A tryptophan stood at the heart of this site, on a target helix that also carried a lysine and a glutamate and was flanked by loops of mixed charged and nonpolar residues. The target was a 4'-phosphopantetheinyl transferase domain-containing protein from Sphingomonas, possibly just one domain of it, and the binder was a 67-residue minibinder. All structures were computed, and the effect of each change was inferred from the predicted interface rather than measured.

Target sequence: MIPLRHDGPLDRLDWDGTSPVIWRTADPGRGQRAPLADMLLTRLADEPVRLTRSITGQPRVAAPHGWYIGIAGRGELCLIAAARQPIAVDREAVDDAPPLWDMLTPAEARAVRAAPDPSRQWLRRWTIKEAYAKLVGDPRRMAAETIETRLIDDRQATAHRQGERAAHCWTRDVGGAIETVALWA

Starting binder: GYSLNDQKELYQILKKKYPDASKEELRKGYMIILDPDLSREEKVKKLEKMGFSPGIKKIINDFLDNN

Backbone model:
């Protein structure tokens, strides 16, 4: 299921009633993003929302049941995601730093070295690994090089780790940042 | 927070301080620092036993105090 991306004011959202929604909006700052997630989910669920945090500090939906959120902020913008299935998002600013080769699998490192813009492909794969780790639910327990990314085209990819479910990922390069959404495959 | 960016940050800090450490030693090091099941004291002891000395106690405390 392809996520619905919405940029700008929430009152302009034209939701189809089923797709995961990715709301891109101004970042109010770390620790202040939960009200935006409340706003989005209240609109989609059309009922009162209660958000909480997991034991690892990740935002969770306590009510209504059957809803999931994702939050990421970077560079004056944040992504707020809401869906009827587990969802994760990541946003990373482009800085042209060289790849951290030790954080890639051998296959990924070969692909990044061969890319027209190795730093950009490195960052794209990094956002995919980040979103995947959030989807699994505890990034502190999984080393980045154990997450294998595979690029399908300029916007789609998969992520997989041995012993875990695979994810389908959608990436968007917006010039100054790369934004990634992950859902279980 | 709870992101892989913590691994990236710690990798760069540890590589700078311990340039002769192998890739595997660096990975074990930052994964220990990030392990939510270990106390600060346990992290310091484990990393000192691995050979991340001198300096590792300050790195652990500075990182965990700011994250």

The binder's first helix set L4, N5 and K8 against that tryptophan, W126, and Y11 against target D102 and M103. Its second helix and the following loop met the target stretch from R140 to E145. Each step was compared with the parent sequence, the best design up to that point.

Y11K+P36Y gave a poorer predicted binder. Y11 in the first helix had hydrogen-bonded to target D102 and rested on M103, whereas lysine formed a salt bridge with D102 and left the methionine. In the loop, Y36 kept the proline's contacts with target R140 and R141, reached T56 and hydrogen-bonded to D138. Losing the ring at position 11 may have outweighed these additions, but the two effects could not be separated.

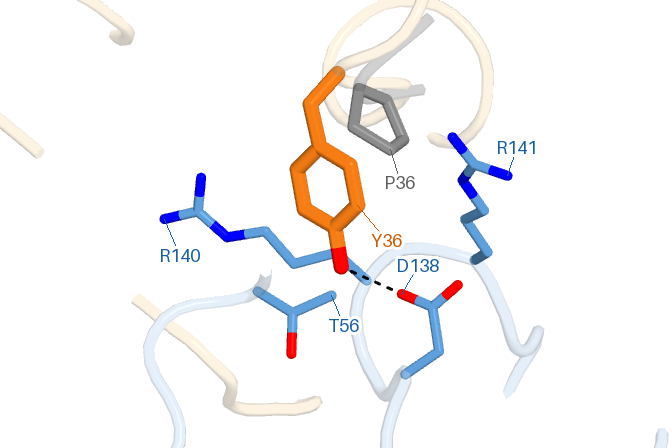
P36Y beside target T56, D138, R140 and R141, with the old side chain gray, the new one orange and target residues blue. Throughout, dashed lines are the polar contacts of just the one model drawn; a bond that most other predictions lack is treated as absent in the text.

L34Q was predicted to bind better. Leucine, in the second helix, had only grazed target R140. Glutamine lay against that residue and hydrogen-bonded to the backbone of R140 and M142, although binder Q7 lost its bond to the P139 backbone. A loop with available backbone groups probably suited an amide, which can both donate and accept hydrogen bonds. The change entered the parent sequence.

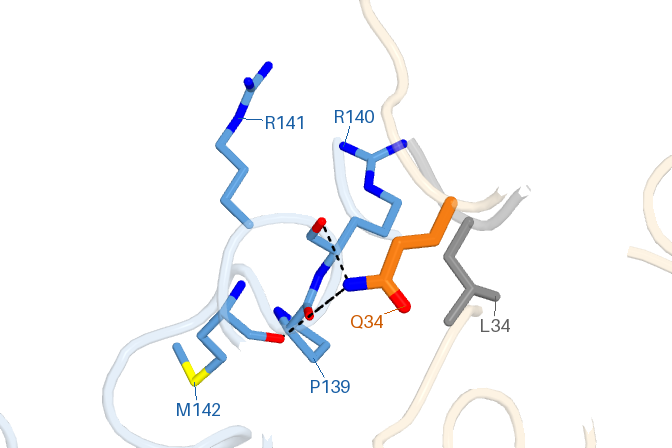
L34Q beside target P139, R140, R141 and M142.

Q7I+K23H ranked far lower, and no reliable bound arrangement emerged. Q7 had tied the first helix to the backbone of target M142 and A144, while K23 in the second helix had leaned on D102. Isoleucine has no polar side-chain group to make those bonds, a plausible cause, though the shorter histidine could have contributed.

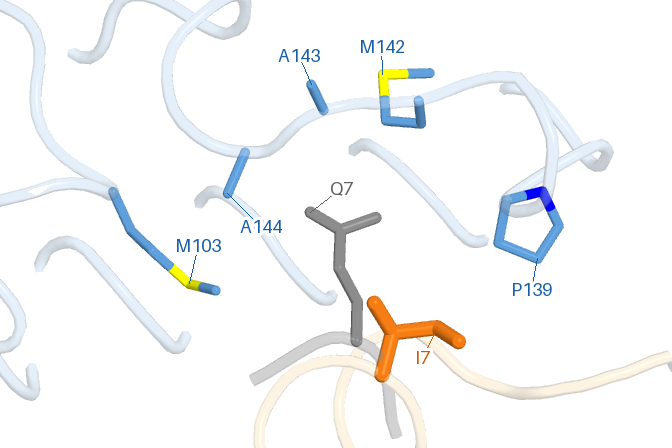
Q7I with target M103, P139, M142, A143 and A144.

Q7E+Q34D was expected to hurt badly, and the binder's placement again became uncertain. Both glutamines had hydrogen-bonded to the backbone of the same target loop. Carboxylates cannot normally donate to backbone carbonyls, and aspartate also has a shorter reach, so either replacement might have undone the attachment.

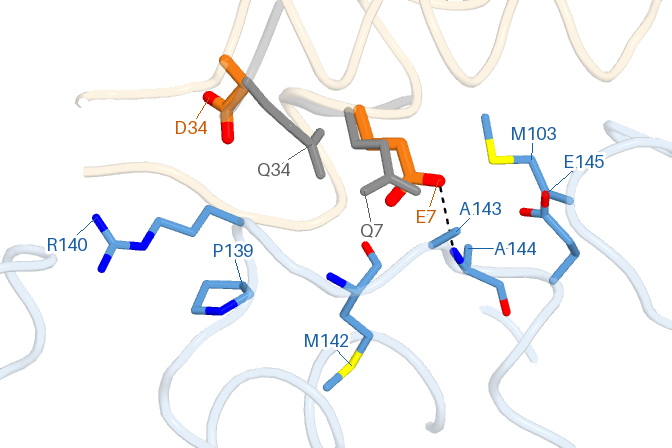
Q7E and Q34D with target residues including R140, M142, A144 and E145.

With S3L+Y11F, the design was predicted to bind worse. Position 3, just ahead of the first helix, only brushed target E130 and P139 as either serine or leucine. Phenylalanine at 11 stayed against D102 but lost both the hydrogen bond to it and the contact with M103, and binder Q34 let go of the M142 backbone. Neither this replacement nor the earlier lysine had reproduced what tyrosine did, although both came with a second change.

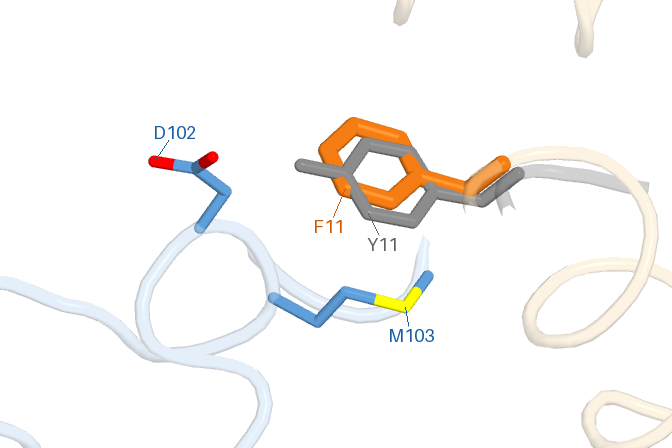
Y11F beside target D102 and M103.

K23Y+D37R made a much poorer predicted binder. Y23 kept the lysine's contact with target D102 and added a hydrogen bond to E145. In the loop after the second helix, however, D37 had formed a salt bridge with target R141, and arginine now put a positive charge beside it. Repulsion was a likely contributor, even though binder D35 took up the pairing with R141.

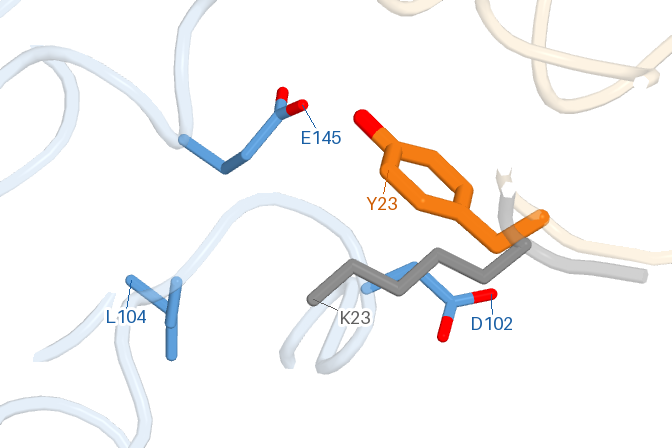
K23Y with target D102, L104 and E145.

K23R+P54E ranked higher and became the parent sequence. Where lysine had simply rested on target D102, arginine formed salt bridges with D102 and E145 and hydrogen-bonded to the backbone of D102 and L104. Its broad guanidinium group appeared well suited to spanning this acidic region. Position 54 had no lasting contact with the target before or after, so the contacts pointed to arginine without proving it responsible.

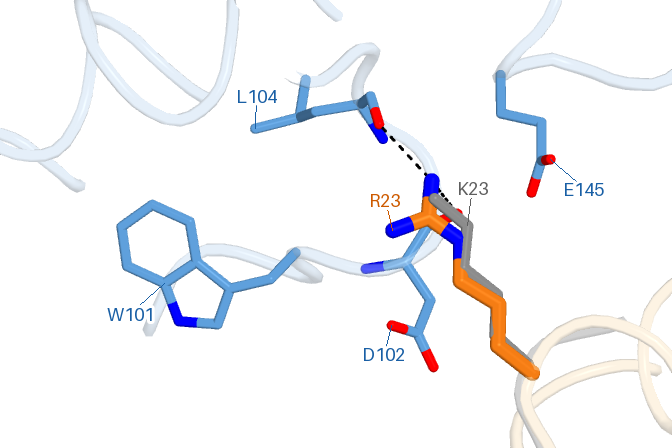
K23R with target W101, D102, L104 and E145.

M31H was predicted to bind much worse. From the second helix, methionine had lain along target R141, M142 and A143. Histidine retained only A143 and hydrogen-bonded to E145, while binder R23 lost its salt bridge to E145 and its bonds to the target backbone. A flexible, nonpolar chain seemed to follow this loop better than a rigid, polar ring.

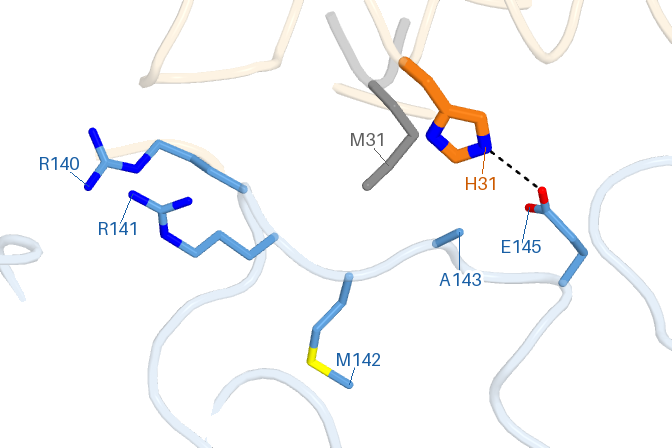
M31H with target R140, R141, M142, A143 and E145.

L4F+R23K was expected to hurt. L4 had occupied a pocket lined by target W126, K129, E130, A133, P139 and A144. Phenylalanine kept those neighbours and also reached M142 and I147, while lysine at 23 gave up the arginine's salt bridges and hydrogen bonds and merely touched D102. That loss could have explained the result, leaving it open whether the pocket favored a larger residue.

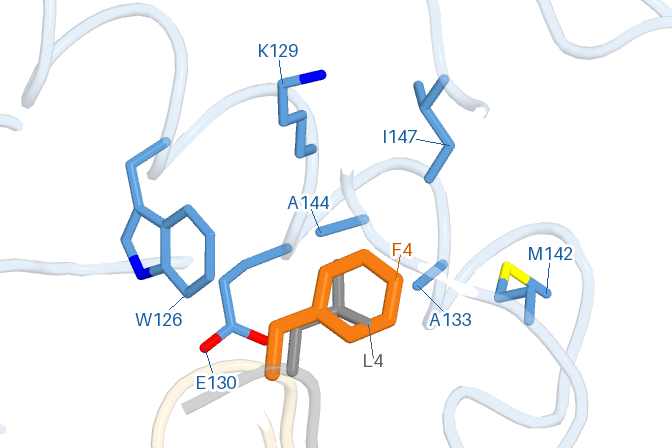
L4F among target W126, K129, E130, A133, M142, A144 and I147.

R23K+P36D ranked far below the parent sequence. Lysine again kept only its contact with target D102. Aspartate at 36 formed a salt bridge with R140 but lost the proline's contact with R141, and nearby binder Q34 lost backbone bonds to P139 and M142. Removing proline may have loosened the binder's loop, adding to any cost of removing arginine.

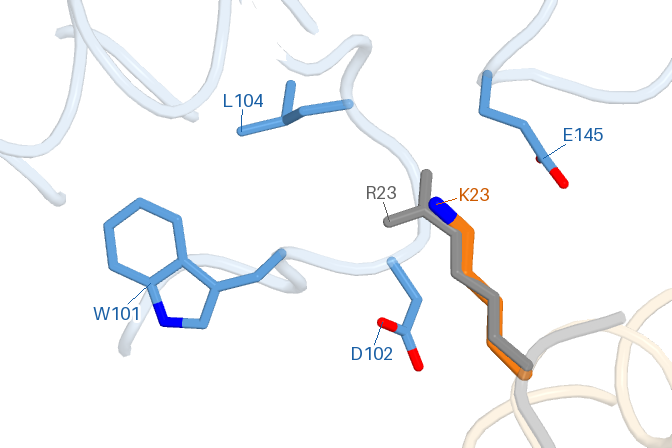
R23K with target W101, D102, L104 and E145.

N61H left predicted binding about the same, and the parent sequence stayed. Neither asparagine nor histidine at this position in the fourth helix made a persistent contact with the target.

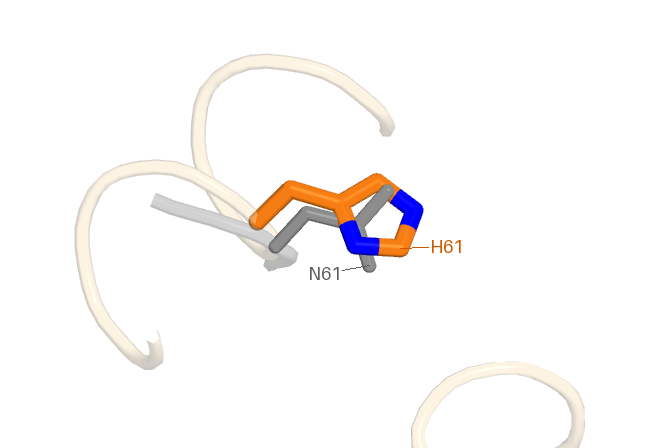
N61H, with no target residue near enough to be drawn.

K28E ranked about level with the parent sequence and was not kept. Although it lay in the second helix next to R27, position 28 did not steadily engage the target with either charge, which probably explained why the reversal mattered so little.

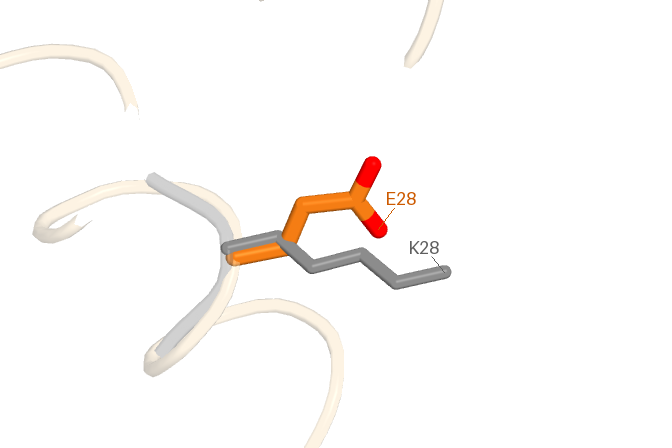
K28E, with no target residue close enough to appear.

R23Y was a poorer predicted binder. Tyrosine lay against target D102 and E145 and hydrogen-bonded to the latter, but lacked the arginine's salt bridges and backbone bonds. Binder Y30 also came away from M103 and A143. Made alone, this change showed that the prediction preferred arginine to tyrosine here, perhaps because a single hydroxyl could not serve so many acceptors.

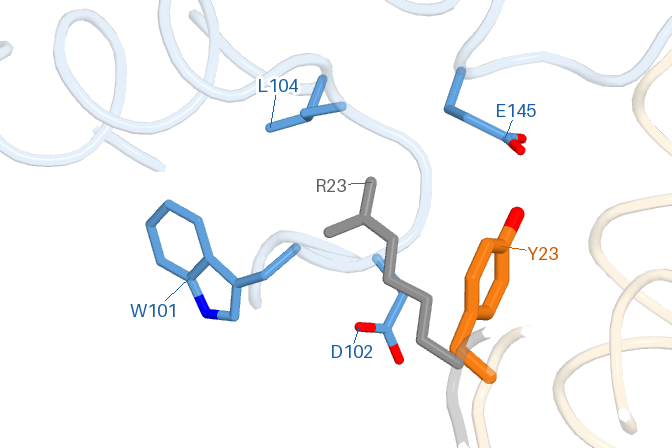
R23Y with target W101, D102, L104 and E145.

Y2L+Y30H was predicted to bind far worse, with no dependable placement of the binder. Y2, near the amino terminus, had covered target P139 and R140, and Y30 in the second helix had covered M103 and A143. Both replacements were smaller, but without a trustworthy complex the loss could not be traced to either.

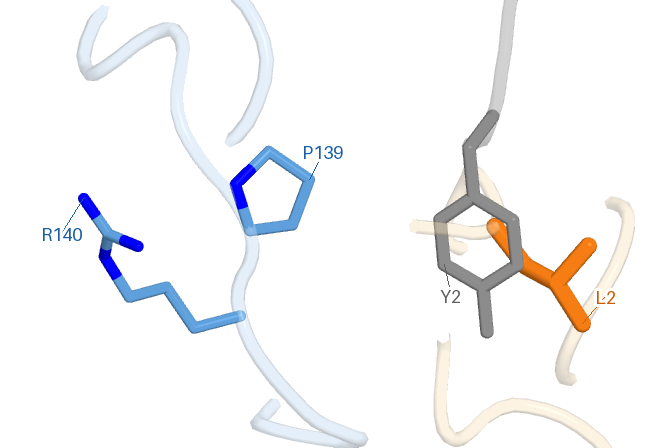
Y2L beside target P139 and R140.

D6H+Y30K gave a better predicted binder, and both changes were carried forward. Position 6 in the first helix had no regular target contact as either residue. K30 gave up the tyrosine's contact with target A143 but stayed on M103 and formed a salt bridge with E145, a dual role suited to a hydrocarbon chain with a charged tip. Binder R27 took over the bond to the D102 backbone from R23, which also lost its D102 salt bridge, and binder N67 gained a backbone hydrogen bond to R140. Lysine was the likelier source of the gain, though it was not added alone.

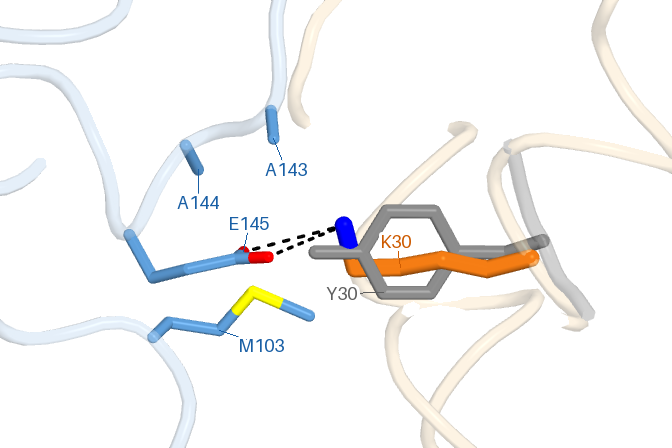
Y30K with target M103, A143, A144 and E145.

G1E+N5L ranked much lower. The terminal glycine had scarcely met target R30, and glutamate there found a salt bridge with target R33. N5, however, had hydrogen-bonded to target E92, W126 and E130, whereas leucine only leaned on W126 and kept the backbone bond to E130. Leaving those polar groups without a side-chain partner probably cost more than the new ion pair returned.

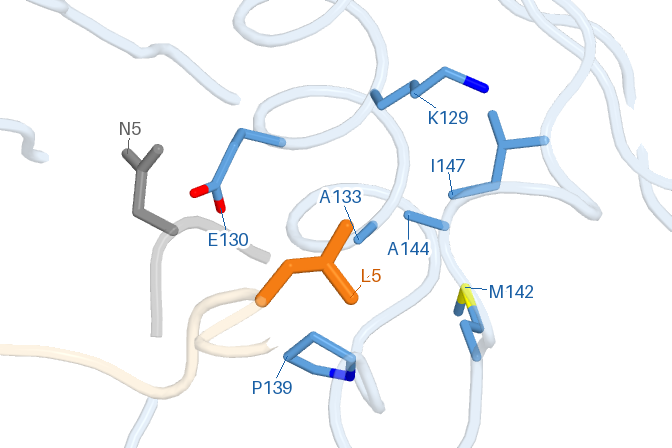
N5L, with the old binder laid onto the new pose and target residues including K129, E130, A133 and P139.

K30L was expected to hurt greatly. Binder K30 had reached both target M103 and E145, but leucine held on to neither. R23 regained bonds to the target backbone, while R27, Q34 and N67 each lost theirs. Since tyrosine had also reached M103, the short, branched leucine seemed to lack length as well as charge.

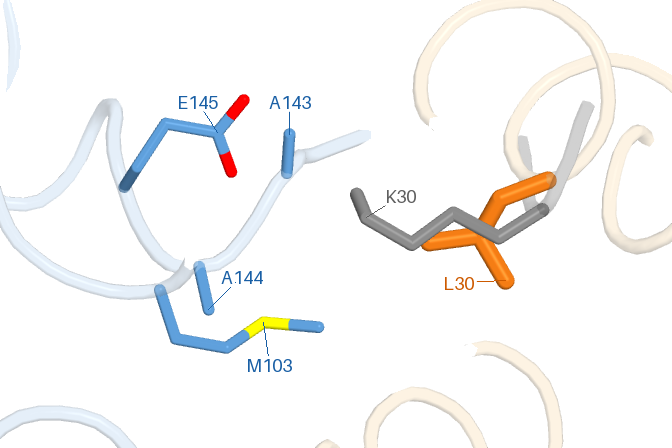
K30L with target M103, A143, A144 and E145.

N5K produced a far poorer predicted binder. The backbone bond to target E130 survived, but the side-chain hydrogen bonds to E92, W126 and E130 disappeared, and the lysine's charge ended up near target R30. The neighbouring glutamates therefore did not make this a good place for lysine. Together with the leucine variant, the result suggested a need for a compact, neutral hydrogen-bonding group.

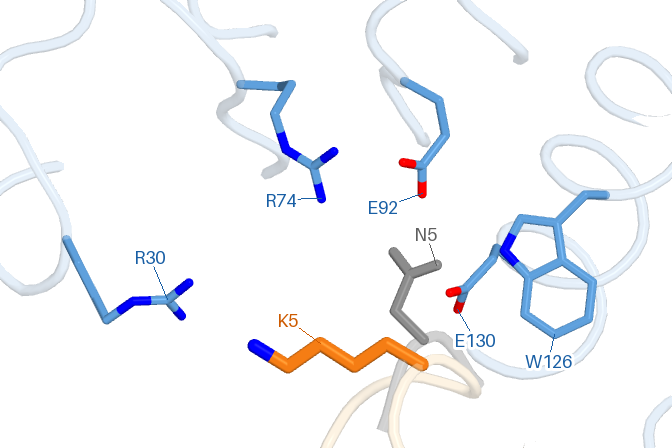
N5K among target R30, R74, E92, W126 and E130.

The best design overall carried D6H+K23R+Y30K+L34Q+P54E. It ranked far higher than the starting binder, and its interface was predicted with confidence.

Final binder: GYSLNHQKELYQILKKKYPDASREELRKGKMIIQDPDLSREEKVKKLEKMGFSEGIKKIINDFLDNN

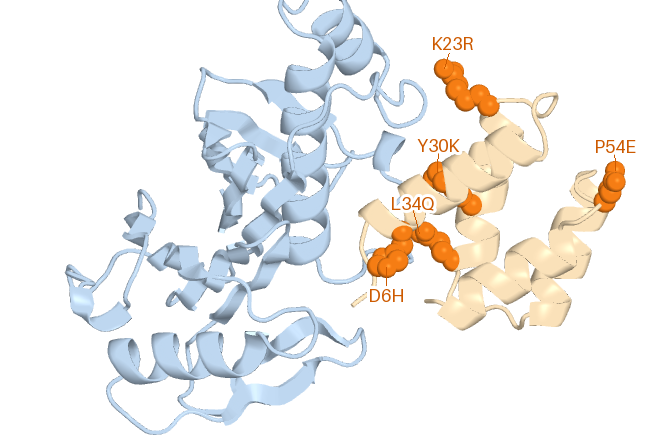
The whole final complex, with the target pale blue, the binder pale orange and side chains that differ from the start as orange spheres.

The predictions favored a first helix with nonpolar L4 in the pocket beside target W126 and a small amide, N5, bonded to E92, W126 and E130. Q7 and Q34 supplied neutral amides to the backbone of the target's P139–A144 stretch, and flexible M31 lay along it. Y11 combined a ring against M103 with a hydroxyl for D102, while Y2, P36 and acidic D37 met target R140 and R141. Of these positions, 5, 31 and 34 had the support of single changes, and the rest were inferred from paired changes and contacts.

Around target D102 and E145, the predictions favored long, basic side chains on the second helix. K30 and R27 paired with E145, and arginine was preferred at 23, although in the final complex it only rested on D102. The clearest things to avoid were lysine at 5, leucine at 30, histidine at 31 and tyrosine at 23. Paired changes also argued against acids in place of the two glutamines and a positive charge facing target R141. Positions 28 and 61 tolerated the replacements tried, and a new salt bridge was no assurance of better predicted binding when existing hydrogen bonds or close contacts were lost alongside it.